An isoleucine near the end of a helix, a greasy side chain just one turn from a glutamate, is our landmark on the target, a UBA domain-containing protein from Bacteria candidate phyla.

Target sequence: MNPNIEFEELKKQLFELGFNEEKINQLLDLALEDAIDIVIADLSENADESVLTQLEELIQTPINTQQEAIDRISQIFVKAYGDMAETKKFEYINQYLRDVIEDAKSIKEQMEKYQAGDPTAVAAVQSNIGDPDAQAIQDFIDDK

Starting minibinder, 81 residues: SEEELIEKLEELLEEVKELRRKVRRDGKKYKEKLKKILKKLKEKTEEYKEEAEKIVGGGSIEIRKLFVAIEGFIRPIELAL

Here is the predicted structure of the unmutated complex.
Amino acid sequence: MNPNIEFEELKKQLFELGFNEEKINQLLDLALEDAIDIVIADLSENADESVLTQLEELIQTPINTQQEAIDRISQIFVKAYGDMAETKKFEYINQYLRDVIEDAKSIKEQMEKYQAGDPTAVAAVQSNIGDPDAQAIQDFIDDK
Amino acid sequence: SEEELIEKLEELLEEVKELRRKVRRDGKKYKEKLKKILKKLKEKTEEYKEEAEKIVGGGSIEIRKLFVAIEGFIRPIELAL
Repeated sequence: MNPNIEFEELKKQLFELGFNEEKINQLLDLALEDAIDIVIADLSENADESVLTQLEELIQTPINTQQEAIDRISQIFVKAYGDMAETKKFEYINQYLRDVIEDAKSIKEQMEKYQAGDPTAVAAVQSNIGDPDAQAIQDFIDDK
Repeated sequence: SEEELIEKLEELLEEVKELRRKVRRDGKKYKEKLKKILKKLKEKTEEYKEEAEKIVGGGSIEIRKLFVAIEGFIRPIELAL
């Protein structure tokens, strides 16, 4: 599937689950921050000396704003994937969003059973307290 | 020795990765605590850079790769906090 087409479908599913645009944008930021760990590790492991020197210079450049951090992520993706950088960016974003959607559906189902008094659902909700991803999803569902 | 520095850097990388998971999970609630941890990890990074400069040849390519990974992960954490 084209990653851009899948991205629009995943955003639609997030809206149907109750996420607003501001929260979806926060998820995109988290997805890229999560992906950058993997991309930096891949680049570092496979870098020859020339690529390693370029990465060292890039990392030594000061970051003063959120936009500069976003640009740094984009530069790293281009260095790792070349012409495929934008495609890879959306592939990582889409995987993160798929995971969030699965978590949100599970939490929503547990909350529906909890409201009906299901003892198993009550225990499951209580055991997920403190998980930041679950908490963020829970806050959206509860704050109608 | 260089092997000992590599082990220290590998441990530091794992600490930075763990901090990133905590910032993602608890960043809004424990911002000041997480900033203190970040400060410690940045200080370790600078200490190990000084140690690497004392090694003949300035440290191997393996040590350079570890610093790239560590610093690359630290920068997004700084901006998230």

Every structure and outcome here comes from computation, and none from an experiment. Each mutant is made from the template, the best design so far. The first template is the starting binder, which has no reliably predicted position on the target. Residues belong to the binder unless marked as the target's.

## I61V and R64S

Q: What happens when I61V and R64S shorten two side chains in helix 2?

A: The pair is predicted to impair binding. Neither design docks convincingly, so contacts offer no explanation.

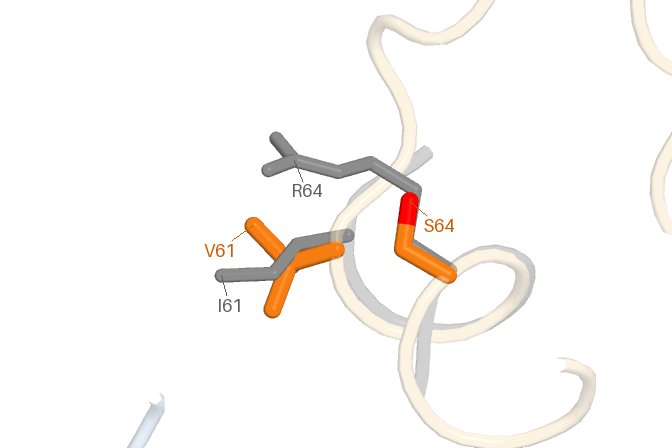
I61V and R64S, with the old binder laid onto the new pose: old side chains are gray, new ones orange, and target residues blue, though none is close enough to appear here. Only one of the repeated predictions is pictured each time, with dashes for its possible hydrogen bonds; a bond that most other predictions lack is treated as absent in the text.

## R64E

Q: What about reversing one charge with R64E?

A: This too is predicted to impair binding. The binder's placement remains uncertain, and we keep the starting template.

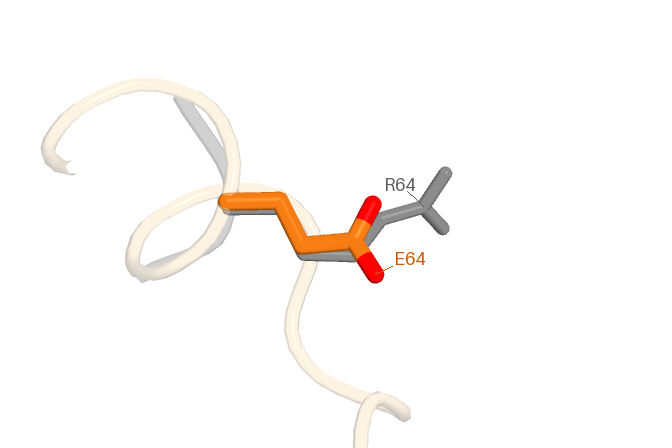
R64E, with the old binder laid onto the new pose and no target residue near enough to draw.

## R24K and P76F

Q: How does R24K in helix 1 fare alongside P76F in helix 2?

A: Predicted binding improves greatly, and this mutant becomes the template. A defined pose emerges, with K24 forming salt bridges to target D34 and D37, and F76 nestling against target I36, I40, Q66, A69 and I70. Replacing proline plausibly steadies the helix while covering a hydrophobic patch, but neither substitution is tested alone.

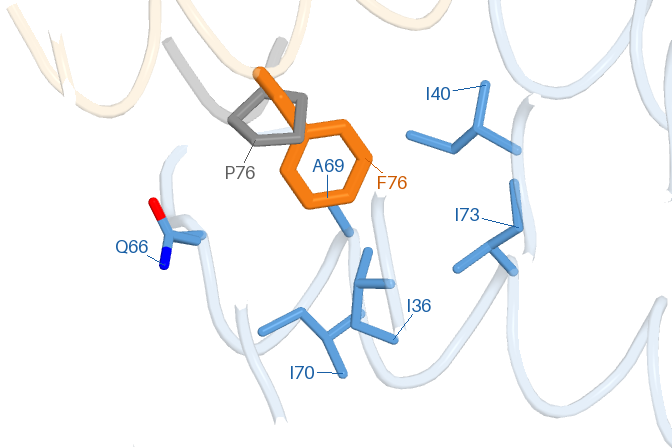
P76F among target I36, I40, Q66, A69, I70 and I73.

## E71F and F73Y

Q: What follows from E71F and F73Y in helix 2?

A: Together they are predicted to impair binding. F71 touches target I59 as the glutamate does, while Y73 keeps target D37 but loses target I40. F76 also trades target Q66 and I70 for I63, suggesting a disturbed hydrophobic fit.

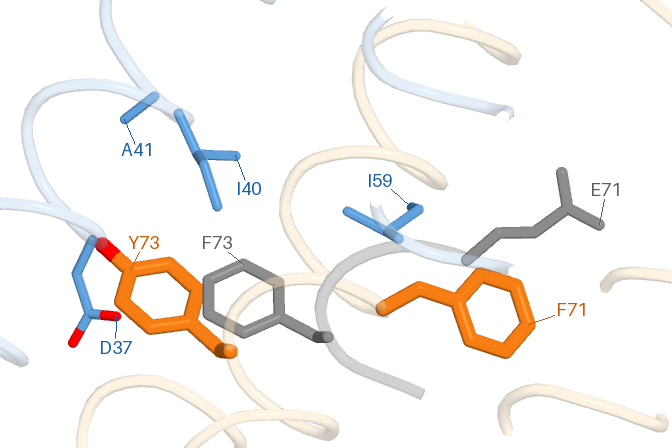
E71F and F73Y with target D37, I40, A41 and I59.

## R20Y

Q: What does R20Y do in helix 1?

A: It is predicted to impair binding severely. R20 lies against target D37 and forms a salt bridge with it. Neutral tyrosine cannot replace that charge pairing, which may be why the mutant has no dependable pose.

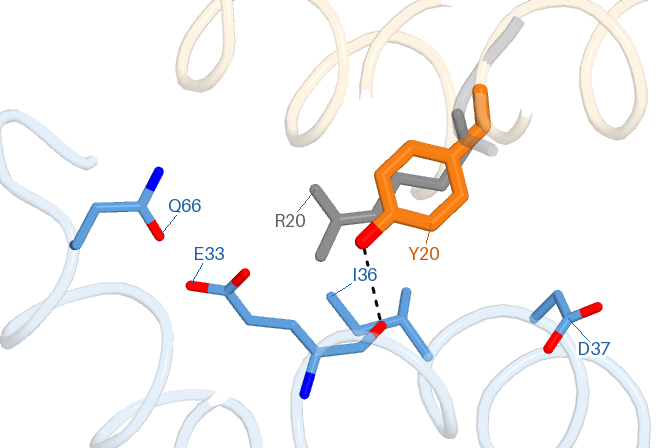
R20Y near target E33, I36, D37 and Q66.

## E71Q

Q: Suppose E71Q removes a charge but keeps the shape?

A: The substitution is predicted to impair binding. Both side chains meet target I59, so the local contact does not explain it. Elsewhere, amid some new contacts, R25 loses its salt bridge to target D133 and F73 leaves target I40.

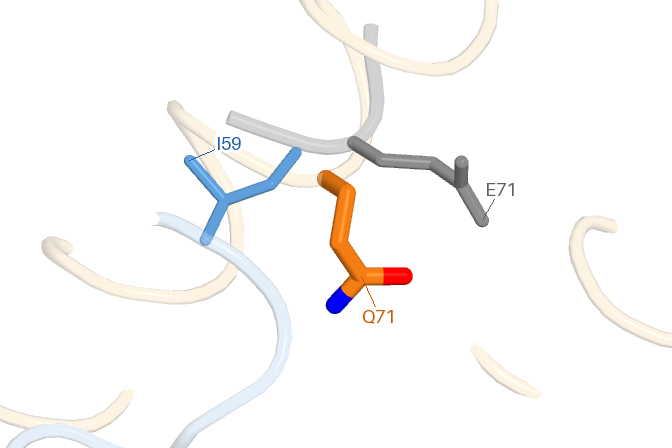
E71Q beside target I59.

## V68Y

Q: How does helix 2 respond to V68Y?

A: Predicted binding is sharply impaired. V68 fits among target L52, L55, E56 and I59, whereas the tyrosine mutant cannot be placed reliably. The space probably suits a compact hydrophobic group rather than a ring.

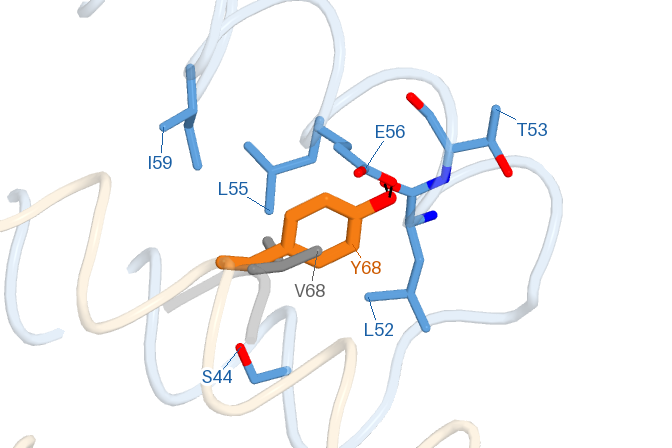
V68Y with target S44, L52, L55, E56 and I59.

## E71R

Q: And if E71R makes position 71 positive?

A: That is predicted to impair binding greatly. Contact with target I59 persists, although V68 loses target L55 and R25 loses target D133. Glutamate outranks glutamine, and arginine does worst, hinting at a preference for negative charge that no direct contact explains.

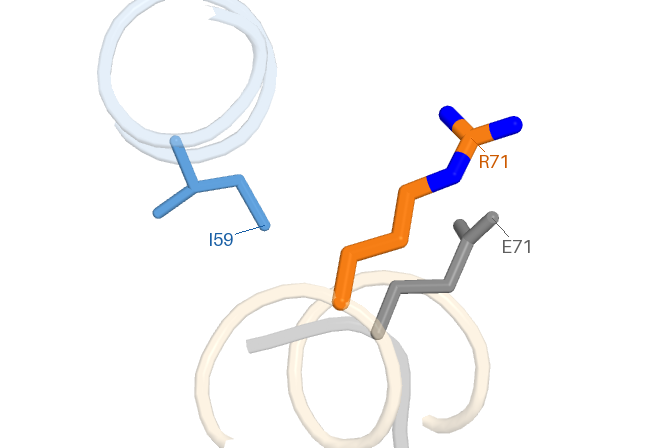
E71R beside target I59.

## K24Q and R75K

Q: What comes of combining K24Q with R75K in helix 2?

A: The combination is predicted to impair binding. Q24 only grazes target E33 and D34, giving up the lysine's salt bridges to target D34 and D37, and the binder shifts. K75 retains the arginine's hydrogen bonds to the backbone of target I59 and T61, so the lost charge is the likelier cause.

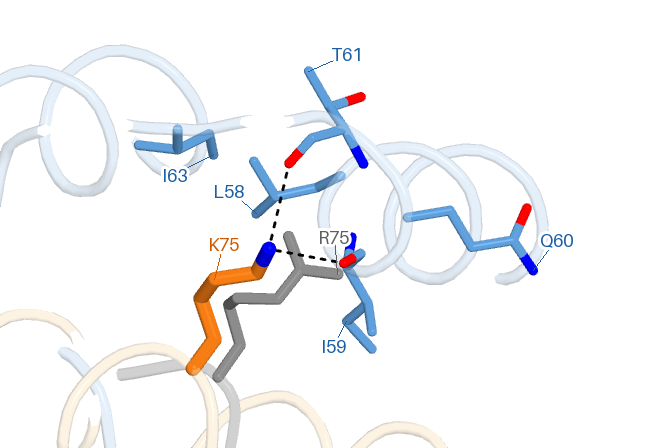
R75K with target L58, I59, Q60, T61 and I63.

## K65S

Q: What does trimming helix 2 with K65S do?

A: Predicted binding is essentially unchanged, and the template stays. K65 touches target S44, E45 and L52 and hydrogen-bonds to the target E45 backbone; serine keeps only target S44. New contacts, including an R64 hydrogen bond to target T53, may compensate.

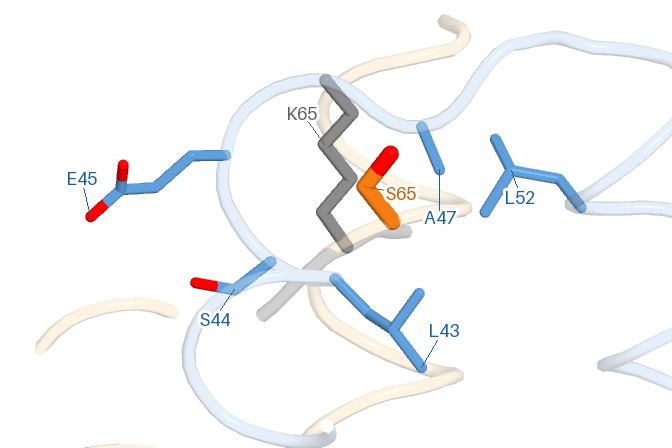
K65S near target S44, E45, A47 and L52.

## A69P and F73Y

Q: How do A69P and F73Y fare together?

A: They are predicted to impair binding strongly. P69 presses on target I40, which alanine only brushes, but Y73 loses that same residue and the pose moves. Proline may distort helix 2, though its effect is not isolated.

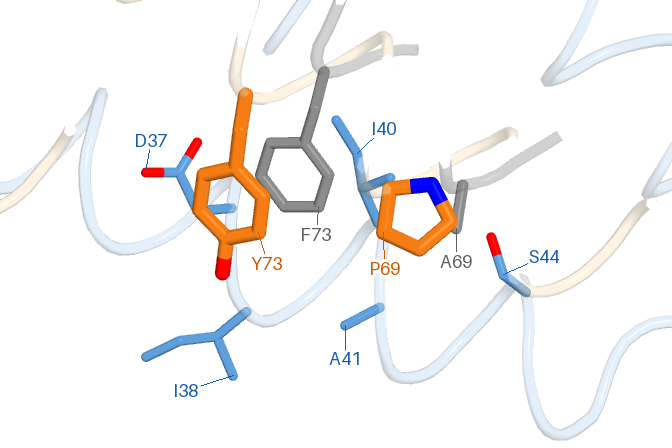
A69P and F73Y with target D37, I40, A41 and S44.

## A69G

Q: What if A69G simply removes a methyl group?

A: Predicted binding is impaired. Either residue makes only glancing contact with target I40 and S44. Glycine, like proline, favors helices less than alanine does, so the cost may lie in the binder's own structure.

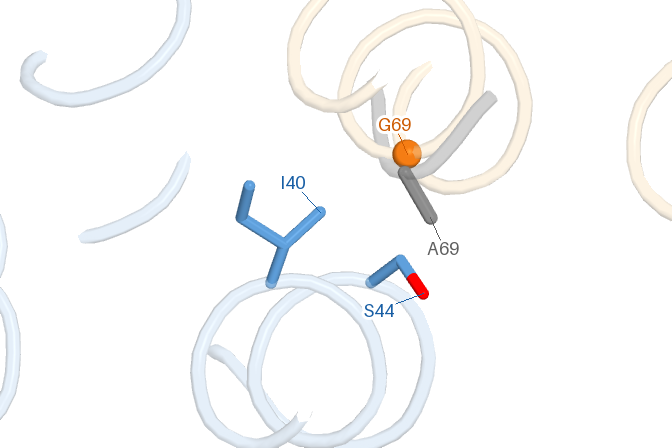
A69G near target I40 and S44.

## R64F

Q: What happens when R64F introduces an aromatic ring?

A: It is predicted to impair binding drastically, leaving no trustworthy pose. R64 forms salt bridges with target E49 and E56 while leaning on target L52. Phenylalanine offers hydrophobic surface, but this acidic neighborhood apparently calls for a positive charge too.

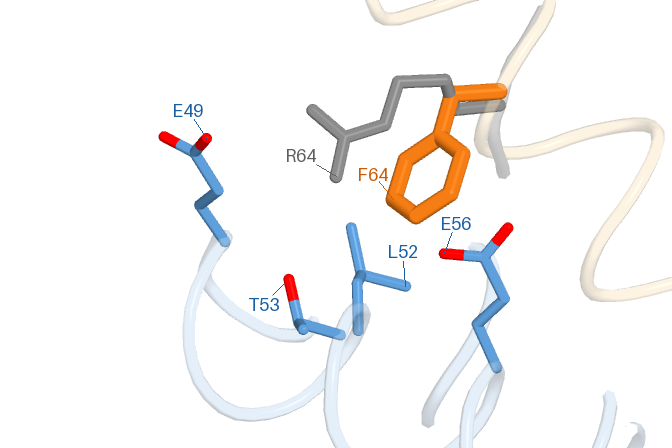
R64F with target E49, L52, T53 and E56.

## R75K

Q: How does R75K behave alone?

A: It is predicted to improve binding and joins the template. Lysine keeps the backbone hydrogen bonds to target I59 and T61 and adds packing against target I59, perhaps fitting the helix end more snugly. R25 also gains target P132. This points to K24Q as the liability in the earlier pair.

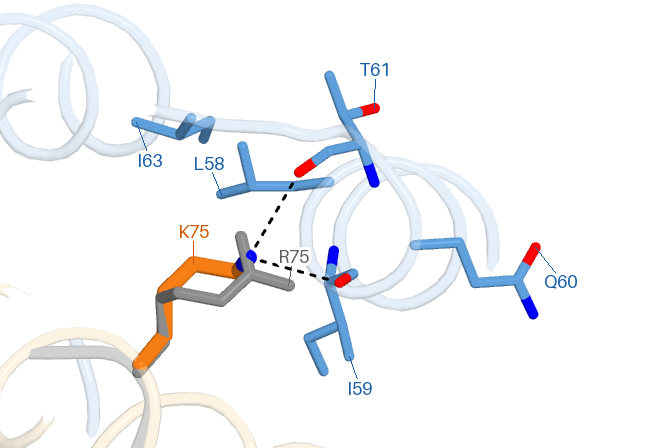
R75K beside target L58, I59, Q60, T61 and I63.

## V56G

Q: What about V56G, in a binder loop?

A: The mutant is predicted to impair binding. Neither residue contacts the target consistently, so the interface gives no reason; extra loop flexibility is one possibility.

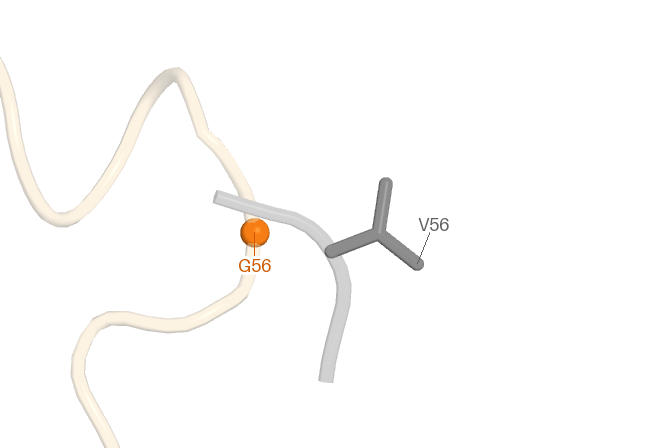
V56G, with the old binder laid onto the new pose and no target residue within drawing range.

## G72L

Q: What follows when G72L adds a side chain to helix 2?

A: Predicted binding improves, and we carry the substitution forward. Glycine scarcely reaches target I40 and I59, whereas leucine rests against both and against target I73. It probably fills a hydrophobic gap and may also stabilize the helix.

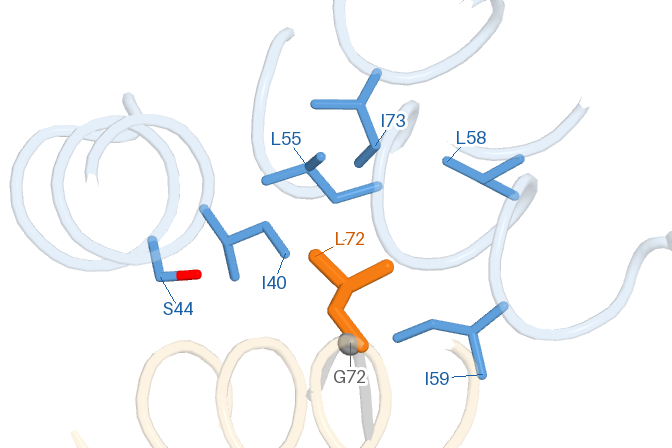
G72L among target I40, L55, L58, I59 and I73.

## V68R and L79H

Q: How do the more polar V68R and L79H fare in helix 2?

A: They are predicted to impair binding heavily, and the docking becomes uncertain. In the template, V68 sits among target L52, L55, E56 and I59, and L79 lies along target I63, N64, T65 and Q66. Burying a bulky charge at 68 is probably costly, but either substitution could contribute.

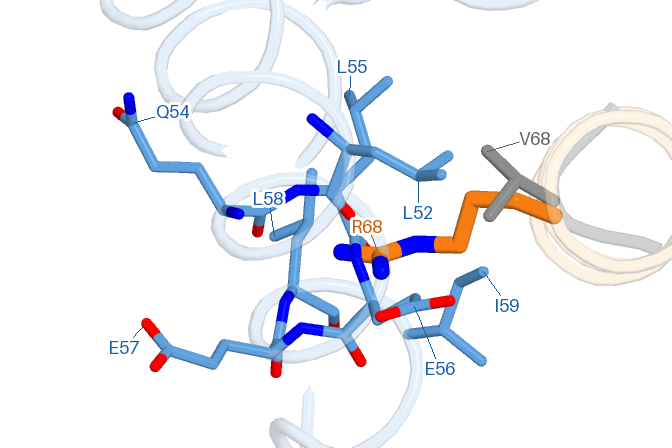
V68R, laid onto the earlier design's pose, near target L52, L55, E56 and I59.

## E71F and K75W

Q: What do two aromatics, E71F and K75W, bring?

A: This pair is predicted to impair binding. Position 71 still touches target I59. W75 reaches target L58, I63 and A69 but forfeits the backbone hydrogen bonds to target I59 and T61. Losing those bonds, or the charge at 71, may outweigh the new packing.

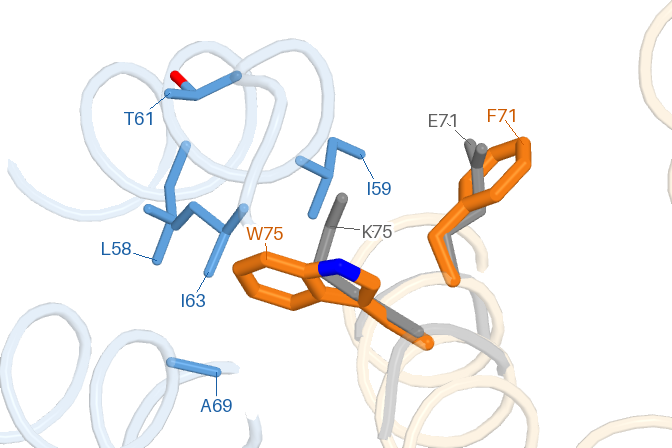
E71F and K75W with target L58, I59, T61, I63 and A69.

## K65R and V68I

Q: What results from the conservative pair K65R and V68I?

A: Predicted binding holds about level, so the template stands. R65 keeps target S44, loses target L52, and moves its hydrogen bond from the backbone of target E45 to that of target A47. I68 retains valine's partners and adds target S44. L72's loss of target I73 and K75's loss of target T61 may offset any gain.

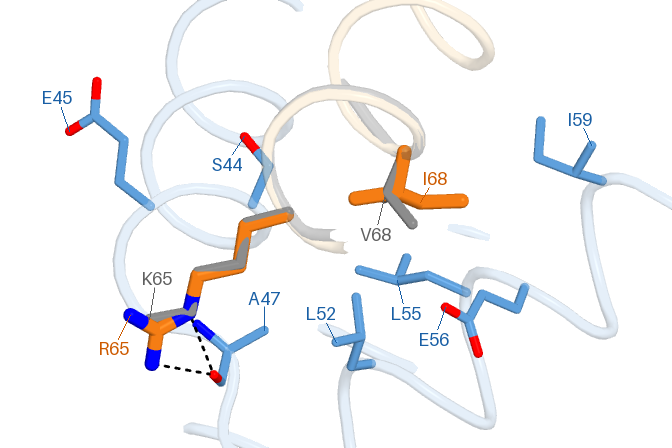
K65R and V68I with target S44, E45, A47, L52, L55, E56 and I59.

## What the target wants

The best design carries R24K, G72L, R75K and P76F, and is predicted to bind far better than the start.

Final sequence: SEEELIEKLEELLEEVKELRRKVKRDGKKYKEKLKKILKKLKEKTEEYKEEAEKIVGGGSIEIRKLFVAIELFIKFIELAL

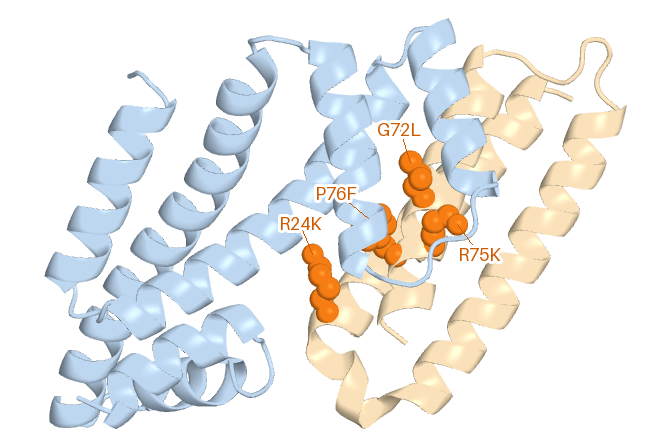
The final complex, with the target pale blue, the binder pale orange and side chains that differ from the start as orange spheres.

The predictions favor a hydrophobic stripe along helix 2. It has a compact branched residue at 68 against target L52, L55 and I59, leucine at 72 between target I40, I59 and I73, and phenylalanine at 76 against target I36, I40, I70 and I73. F73 and L79 extend this surface.

Around the stripe, they favor positive side chains with specific partners: R20 and K24 for target D37, R64 for target E49 and E56, and lysine at 75 for the backbone of target I59 and T61. Position 65 appears tolerant, while glutamate at 71 and valine at 56 are preferred for reasons the contacts leave open.

The predictions argue against removing those salt bridges, crowding position 68 with a large or charged group, and placing glycine or proline within the binding helix.